Mutations in an antibody Fv directed at a T9SS sorting domain protein

The target, a T9SS type A sorting domain-containing protein from Flavobacteriia: MSIKSISTSNNLTITTVNNKNYLIEIRTFLGTTVFKDTVKPNNNTIQIKGLNPGKYIIHISNDANAIKQQIHIKK

The starting Fv: VH: EVKLLESGGGLVKPGGSLKLSCTASGIKFSFDPLSWVRQIPEKRLEWVASIEDDGSASYPDSVAGRFTISRDNVRNILYLQMSSLRSEDTALYYCARPYVMPYWGQGTLVTVSS VL: DIVMTQAAFSNPVTLGTSASISCRSTKSIDPDDPGNDLYWYLQKPGQSPQLLIYQISKRLSGVPNRFSSSGSGTDFTLRISRVEAEDVGVYYCAQAEGLRTTFGGGTKLEIK

This is the structural model for those sequences.
């Protein structure tokens, strides 16, 4: 599995198993896309800043795997 | 503008089968989960099926084993295969996008009657 | 096994006054849990349901601010100030648990 964990305690932090590229898409529960980009981890870590507090669906994928999860950003 | 269009409803006898479809414009389903919700005339709303983008499905006990939800992500179509229909399945059927359901079509009416 | 309970009818109100619609759930809603939340819908006569409120108290864009929702735990209230004739219909609360949505029985808004 390409993703070890997803944390929302200090913004959105994704811990990865490698530093290869990941496609990340984030939508509100209403279906609006608020983030979509290919991101390369720094030291197995991706941080996404600037999301307003609220509930979201995050989809993270690479060539081999995908993960989808409901998250809550509280800031 | 997001529009959902349900189709495939009609009159069917008890024990019969029917396949509903839902098409969407203004939105791609992509990784979104999808649901069917029904409304018995002048009665409450009832969730009847959900499907994840990977095909994982769930159902309430009232329809489990009789209904099958499926999706075609290439054509952007949601389906509900209903079998062993009963009179209590008579309802207006809506497709919807959980977790919040901000978009509702007009529904497709299924009538199960002898 | 969530049950959402609403009275079938509101207390009748005069146009321009306030109405309150109550909703009770058998399962507490933790606002920090992304997998469990509360919504309000209006179904006007002859129409499909329309979303008014999501995440307990957030108004959907385009919904007038005379609609407000409050509550916590298992008890929630939708308040409509300055009720208008177009507000007539059945109001449903709903609780989402993952992909499952449980709807209340609906409360018909009555105007004198």

Numbering is sequential along each chain. Fv residues are labelled VH or VL, and all others are the target's. All structures and outcomes come from a predictive model rather than measurement, so real binding may differ.

The site spans several target strands and a loop containing Phe29 and Leu30. Initially, CDR-H1 and CDR-H2 face Arg27 and Lys68, CDR-H3 and CDR-L2 meet the loop, and CDR-L1 lies along Lys55 and Gln70 to Lys74. Each mutant is compared with the template, the best design so far.

1. VH D32N with VH E52V is predicted to be highly damaging, and the template stays. VH Asp32 and Glu52 form salt bridges with Arg27 and Lys68, respectively, which neutral replacements cannot make. The mutant has no reliable pose, plausibly because this charge pairing is gone.

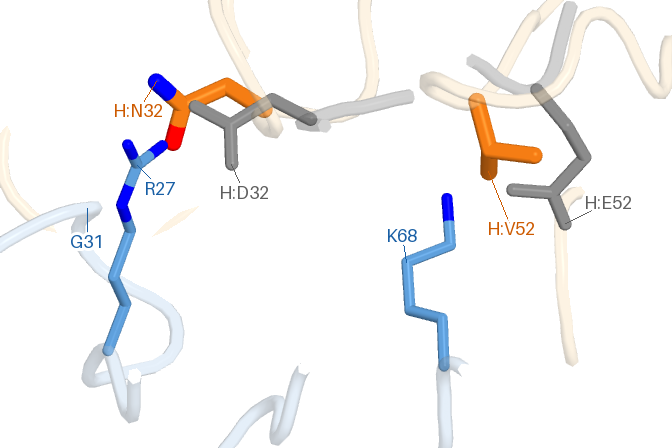
VH D32N and E52V overlaid on the template pose near target Arg27, Gly31 and Lys68, with old side chains gray, new ones orange and target residues blue. These views use one predicted model apiece and draw its polar contacts as dashes; a bond that most other predictions lack is treated as absent in the text.

2. Combining VH D53S, VL D33E and VL Y54D gives a mutant far inferior by the score, which is discarded. Its placement is uncertain. Serine cannot reproduce the VH Asp53 salt bridge to Lys68, and aspartate puts charge where framework VL Tyr54 covers hydrophobic Leu30. VL Asp33 binds Lys55 through a backbone hydrogen bond, so its replacement is harder to interpret.

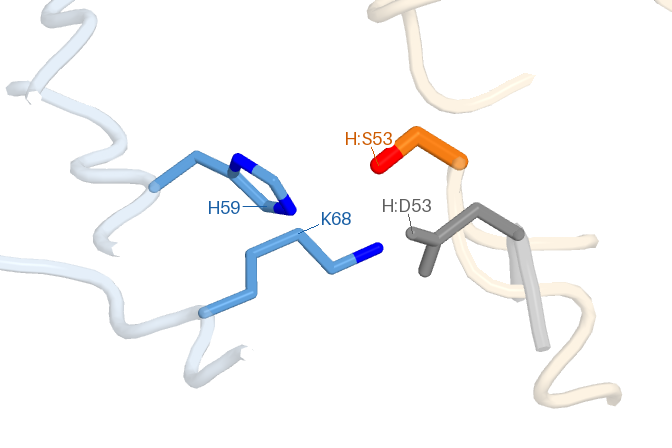
VH D53S overlaid on the template pose, with target His59 and Lys68.

3. VH P33R and E52R with VL N36Y and Y54I are predicted to be severely damaging and are dropped. No dependable complex emerges. Both arginines would lie near Lys68, likely turning attraction into repulsion. The VL mutations also alter residues contacting Lys55 and Leu30.

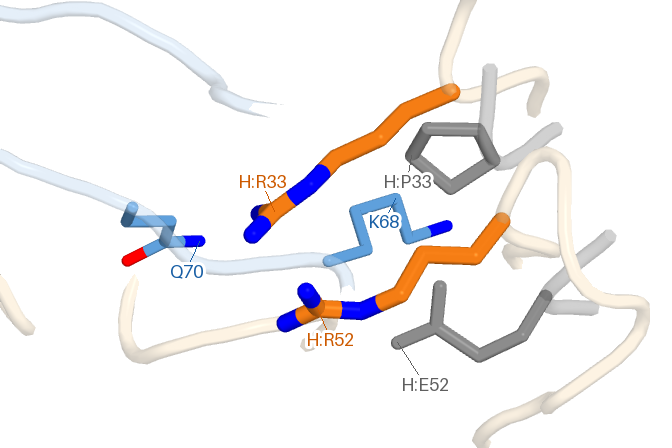
VH P33R and E52R overlaid on the template pose, with target Lys68 and Gln70.

4. VH S30D, A57T and P98A with VL P34L are predicted to be advantageous and become the template. In CDR-H1, VH Asp30 turns a hydrogen bond with Arg27 into a salt bridge. In CDR-L1, VL Leu34 keeps proline's packing against Gln70, Ile71 and His72 and also reaches Lys55. The other mutated residues make no persistent contact, and the VL Asp32 salt bridge to Lys74 lapses. Better charge pairing and wider packing may both contribute, but neither is isolated.

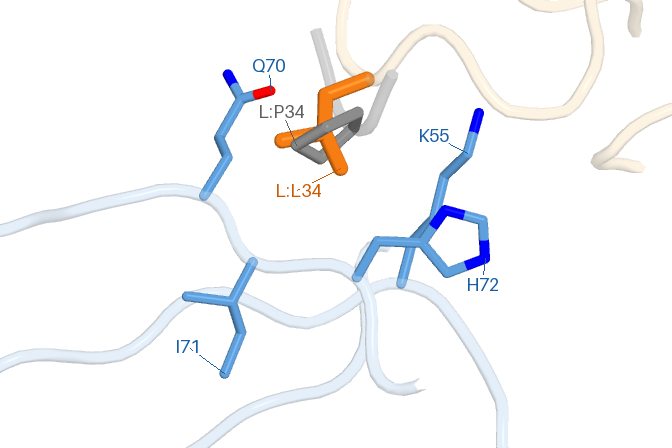
VL P34L with target Lys55, Gln70, Ile71 and His72.

5. The pair VH S56E and VL N36S is predicted to be tolerated, leaving the score about level and the template unchanged. VH residue 56 stays clear of the target. VL Ser36 gains a backbone hydrogen bond to Lys55, which asparagine only grazes, while the VL Asp37 salt bridge to that lysine disappears. These changes may offset each other.

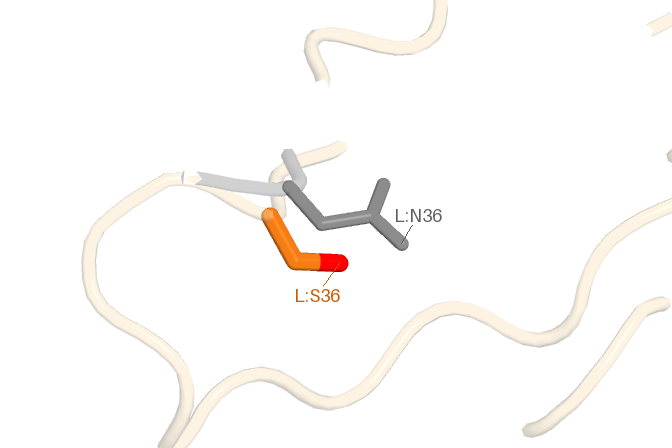
VL N36S, with no target residue near enough to be drawn.

6. With VH E52Y and V100K, the mutant is greatly inferior by the score and is set aside. It cannot be placed with confidence. Tyrosine removes an acidic partner of Lys68, and lysine brings charge to where VH Val100 rests on nonpolar Phe29 and Leu30. Either could be responsible.

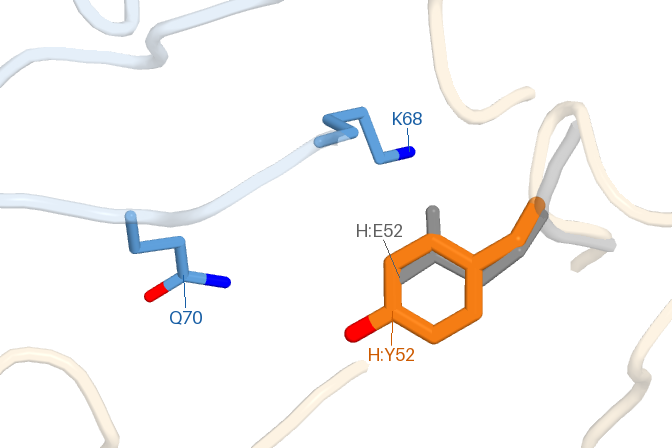
VH E52Y overlaid on the template pose, with target Lys68 and Gln70.

7. VH F31Y plus VH P33D is predicted to be very damaging, so the template holds. VH Phe31 lies across Glu25, Arg27, Ile57, His59 and Lys68, whereas VH Pro33 just brushes Lys68. The mutant's pose is unreliable, perhaps because the added hydroxyl fits poorly or losing proline loosens CDR-H1.

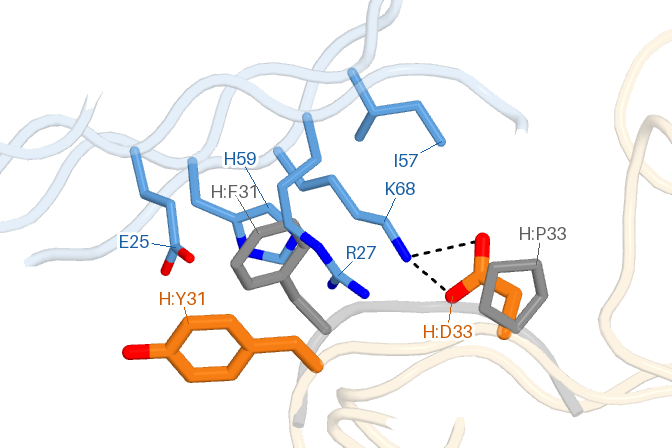
VH F31Y and P33D with target Glu25, Arg27, Ile57, His59 and Lys68.

8. VH S56E, VH P102G and VL N36S together are superior by the score and are carried forward. The mutant differs from mutant 5 only by VH P102G, which points to glycine as the source of the gain. It gives up most of proline's contact with Leu30, but VH Val100 gains a main-chain hydrogen bond with Phe29. A more flexible CDR-H3 may settle better against the target loop.

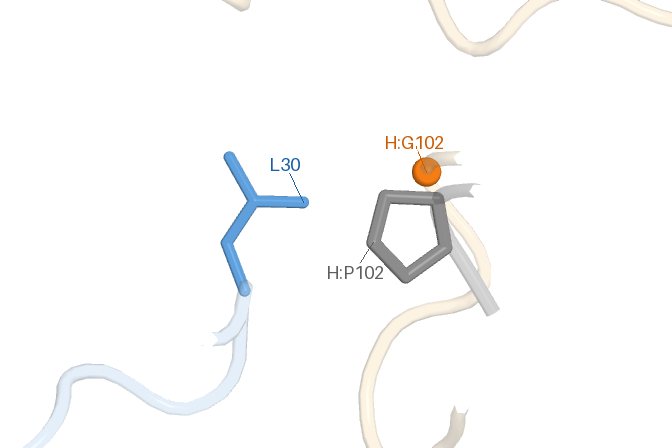
VH P102G with target Leu30.

9. VH F31Y and V100I with VL P31L and D33R are predicted to be strongly damaging and are not kept. The new residues retain their predecessors' contacts, and VH Tyr31 even adds a hydrogen bond to Arg27. However, VH Tyr99 loses its hydrogen bond to Gln70, and VL Leu34 no longer packs against Lys55 or His72. VL Arg33 also adds positive charge near Lys55. These contacts do not clearly explain so large a loss.

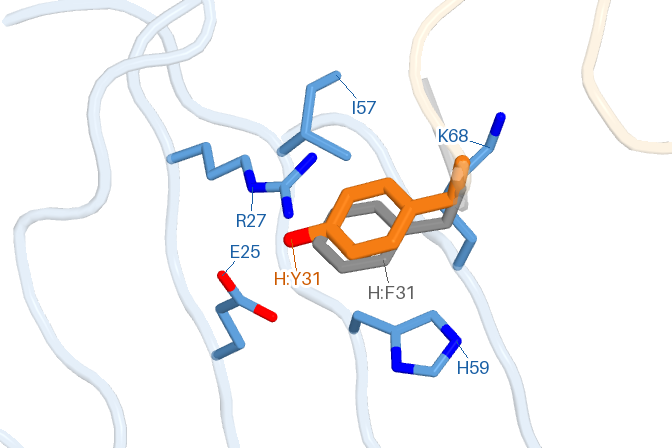
VH F31Y with target Glu25, Arg27, Ile57, His59 and Lys68.

10. VH Y103R with VL S57T is predicted to be advantageous, giving a new template. VH Tyr103 only skims Leu30, and neither new residue touches the target steadily. A backbone hydrogen bond to Lys55 passes from VL Pro31 to VL Leu34. The contacts leave the gain unexplained.

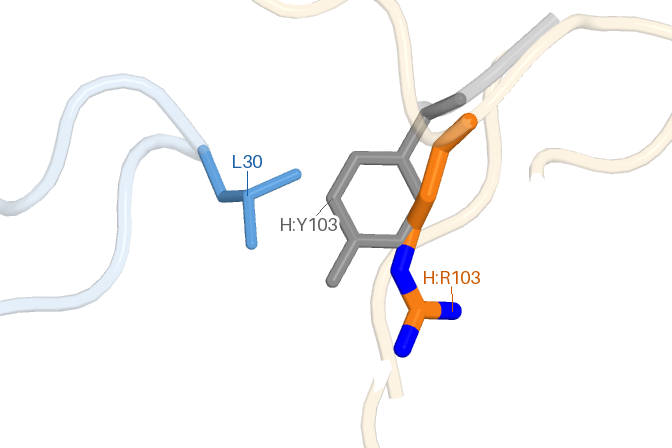
VH Y103R with target Leu30.

11. The mutant carrying VH D30N and Y99L with VL Q55N and L60V is much inferior by the score and is rejected. VH Asn30 touches Arg27 without a salt bridge. VH Leu99 still meets Phe29 but loses tyrosine's contacts with Ile57 and Gln70. VL Asn55 remains peripheral, VL Val60 hardly reaches Leu30, and several CDR-L1 backbone bonds to Lys55 vanish. The smaller side chains probably leave the interface underfilled.

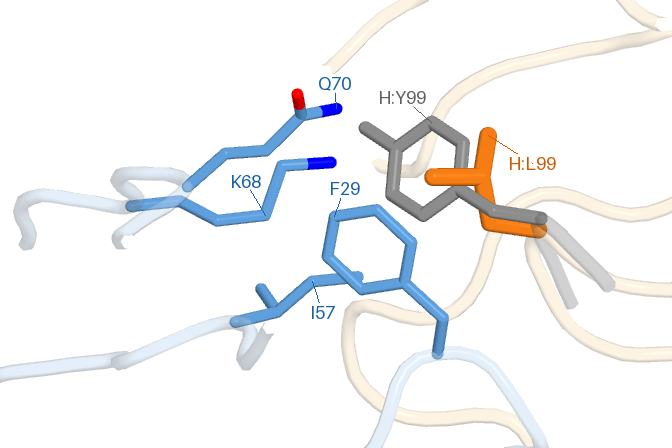
VH Y99L with target Phe29, Ile57, Lys68 and Gln70.

12. For VH F31G with VH A98W, the predicted effect is severely damaging, and the template remains. No trustworthy pose is found. Glycine removes the ring covering Ile57 and His59, while tryptophan may crowd Leu30, against which the small VH Ala98 now packs.

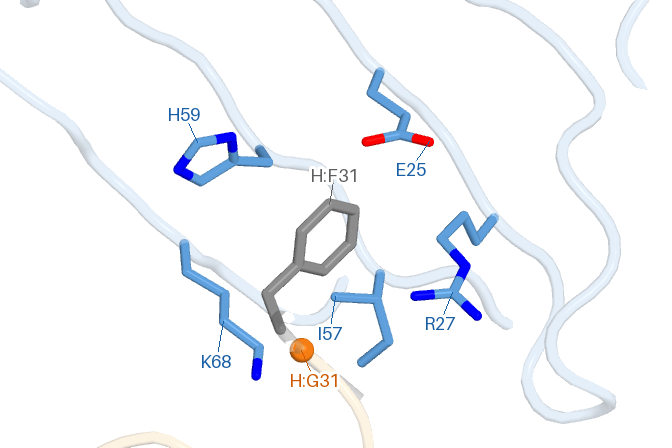
VH F31G with target Glu25, Arg27, Ile57, His59 and Lys68.

13. VH F31Q, Y99F and V100M with VL Y54M prove far inferior by the score and are discarded. The binding mode is unresolved. VH Gln31 replaces a flat ring with a polar chain, and VH Phe99 lacks the hydroxyl for bonding to Gln70. The flexible methionines may fit less snugly around Leu30.

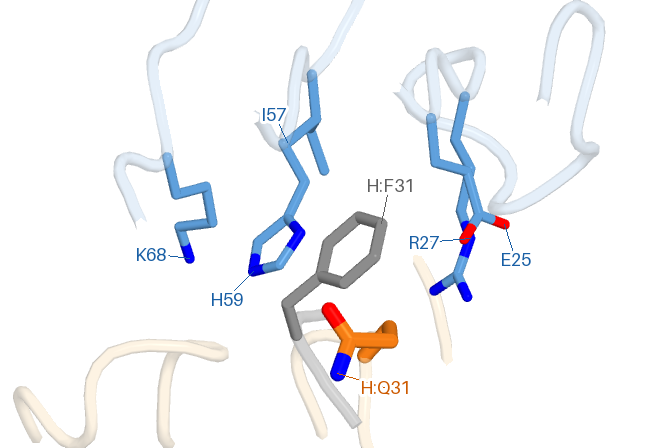
VH F31Q overlaid on the template pose, with target Glu25, Arg27, Ile57, His59 and Lys68.

14. VH F31T, VH V100N and VL L60V are together predicted to be highly damaging and are dropped. The Fv has no well-defined placement. Threonine is probably too short to cover the VH Phe31 site, while the other mutations reduce nonpolar surface facing Leu30.

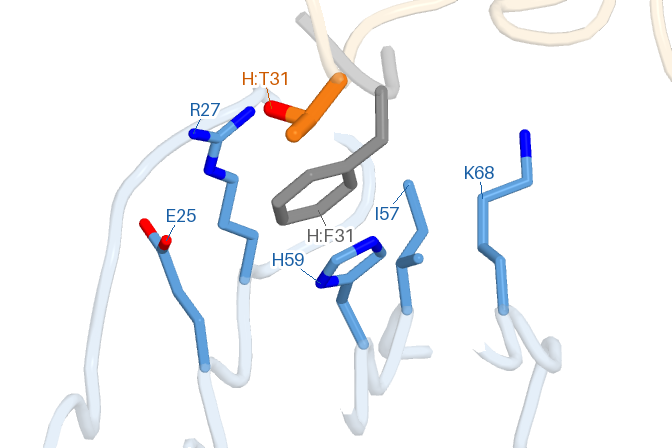
VH F31T overlaid on the template pose, with target Glu25, Arg27, Ile57, His59 and Lys68.

15. A mutant with VH P33V, E52D and R103Y and VL L34P is greatly inferior by the score and is not adopted. Its pose is uncertain. VH Tyr103 and VL Pro34 both occur in the starting Fv, which directs suspicion to the other mutations. VH Asp52 keeps its charge but may fall short of Lys68, and VH Pro33, though not in steady contact, may shape CDR-H1.

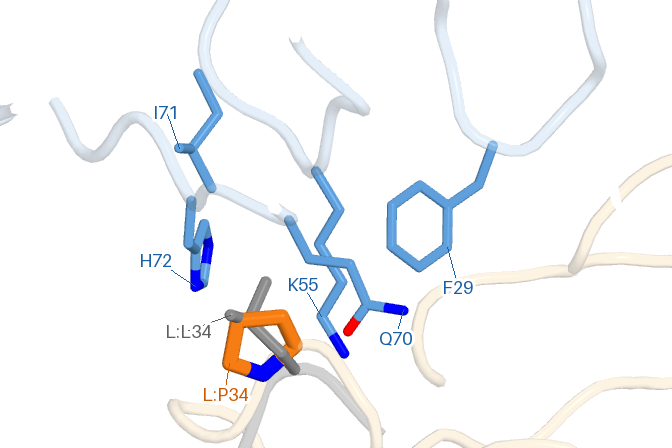
VL L34P with target Phe29, Lys55, Gln70, Ile71 and His72.

16. VH F31V with VL L34E and Y54W is predicted to be very damaging, and the template is retained. VH Val31 reaches only Arg27 and His59. VL Glu34 loses leucine's packing along Gln70 to His72 and scarcely meets Lys55, despite its opposite charge. VL Trp54 still covers Leu30, so lost packing at the other positions is the likelier cause.

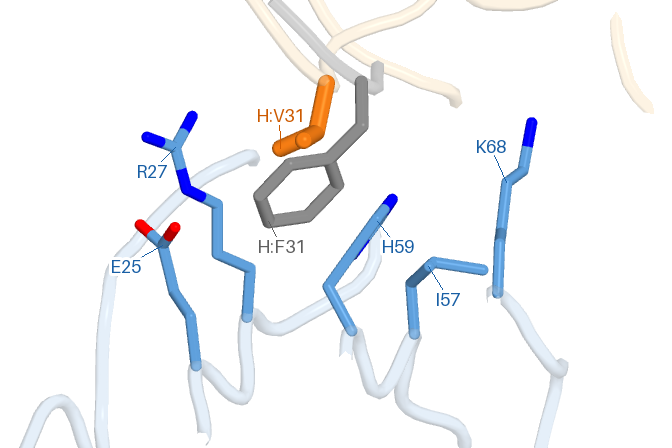
VH F31V with target Glu25, Arg27, Ile57, His59 and Lys68.

The best design is mutant 10, which is far superior to the start by the score and has a confidently predicted interface. It carries VH S30D, S56E, A57T, P98A, P102G and Y103R, and VL P34L, N36S and S57T.

Its sequence: VH: EVKLLESGGGLVKPGGSLKLSCTASGIKFDFDPLSWVRQIPEKRLEWVASIEDDGETSYPDSVAGRFTISRDNVRNILYLQMSSLRSEDTALYYCARAYVMGRWGQGTLVTVSS VL: DIVMTQAAFSNPVTLGTSASISCRSTKSIDPDDLGSDLYWYLQKPGQSPQLLIYQITKRLSGVPNRFSSSGSGTDFTLRISRVEAEDVGVYYCAQAEGLRTTFGGGTKLEIK

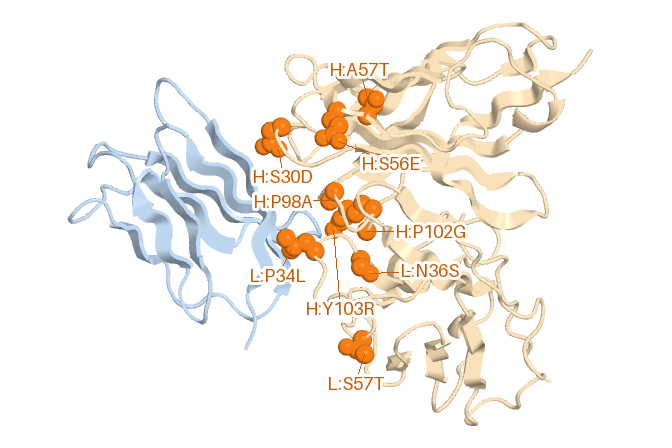
The final complex, with the target pale blue, the Fv pale orange and side chains differing from the start as orange spheres.

The predictions favor acidic side chains facing the target's basic residues: VH Asp30 and Asp32 at Arg27, and VH Glu52 and Asp53 at Lys68. They favor aromatic rings over the strands, with VH Phe31 covering Ile57 and His59 and VH Tyr99 spanning Phe29, Ile57 and Gln70. The Phe29 and Leu30 loop suits hydrophobic partners (VH Ala98 and Val100, VL Tyr54 and Leu60), with glycine at VH 102 apparently helping main-chain pairing. VL Leu34 supplies nonpolar packing along Gln70 to His72, beside CDR-L1 backbone bonds to Lys55.

The predictions argue against removing or shortening the acids, replacing VH Phe31 even with tyrosine, shrinking VH Tyr99, or putting polar groups against Leu30. These mutations are all tested in combinations, so their individual costs remain inferences.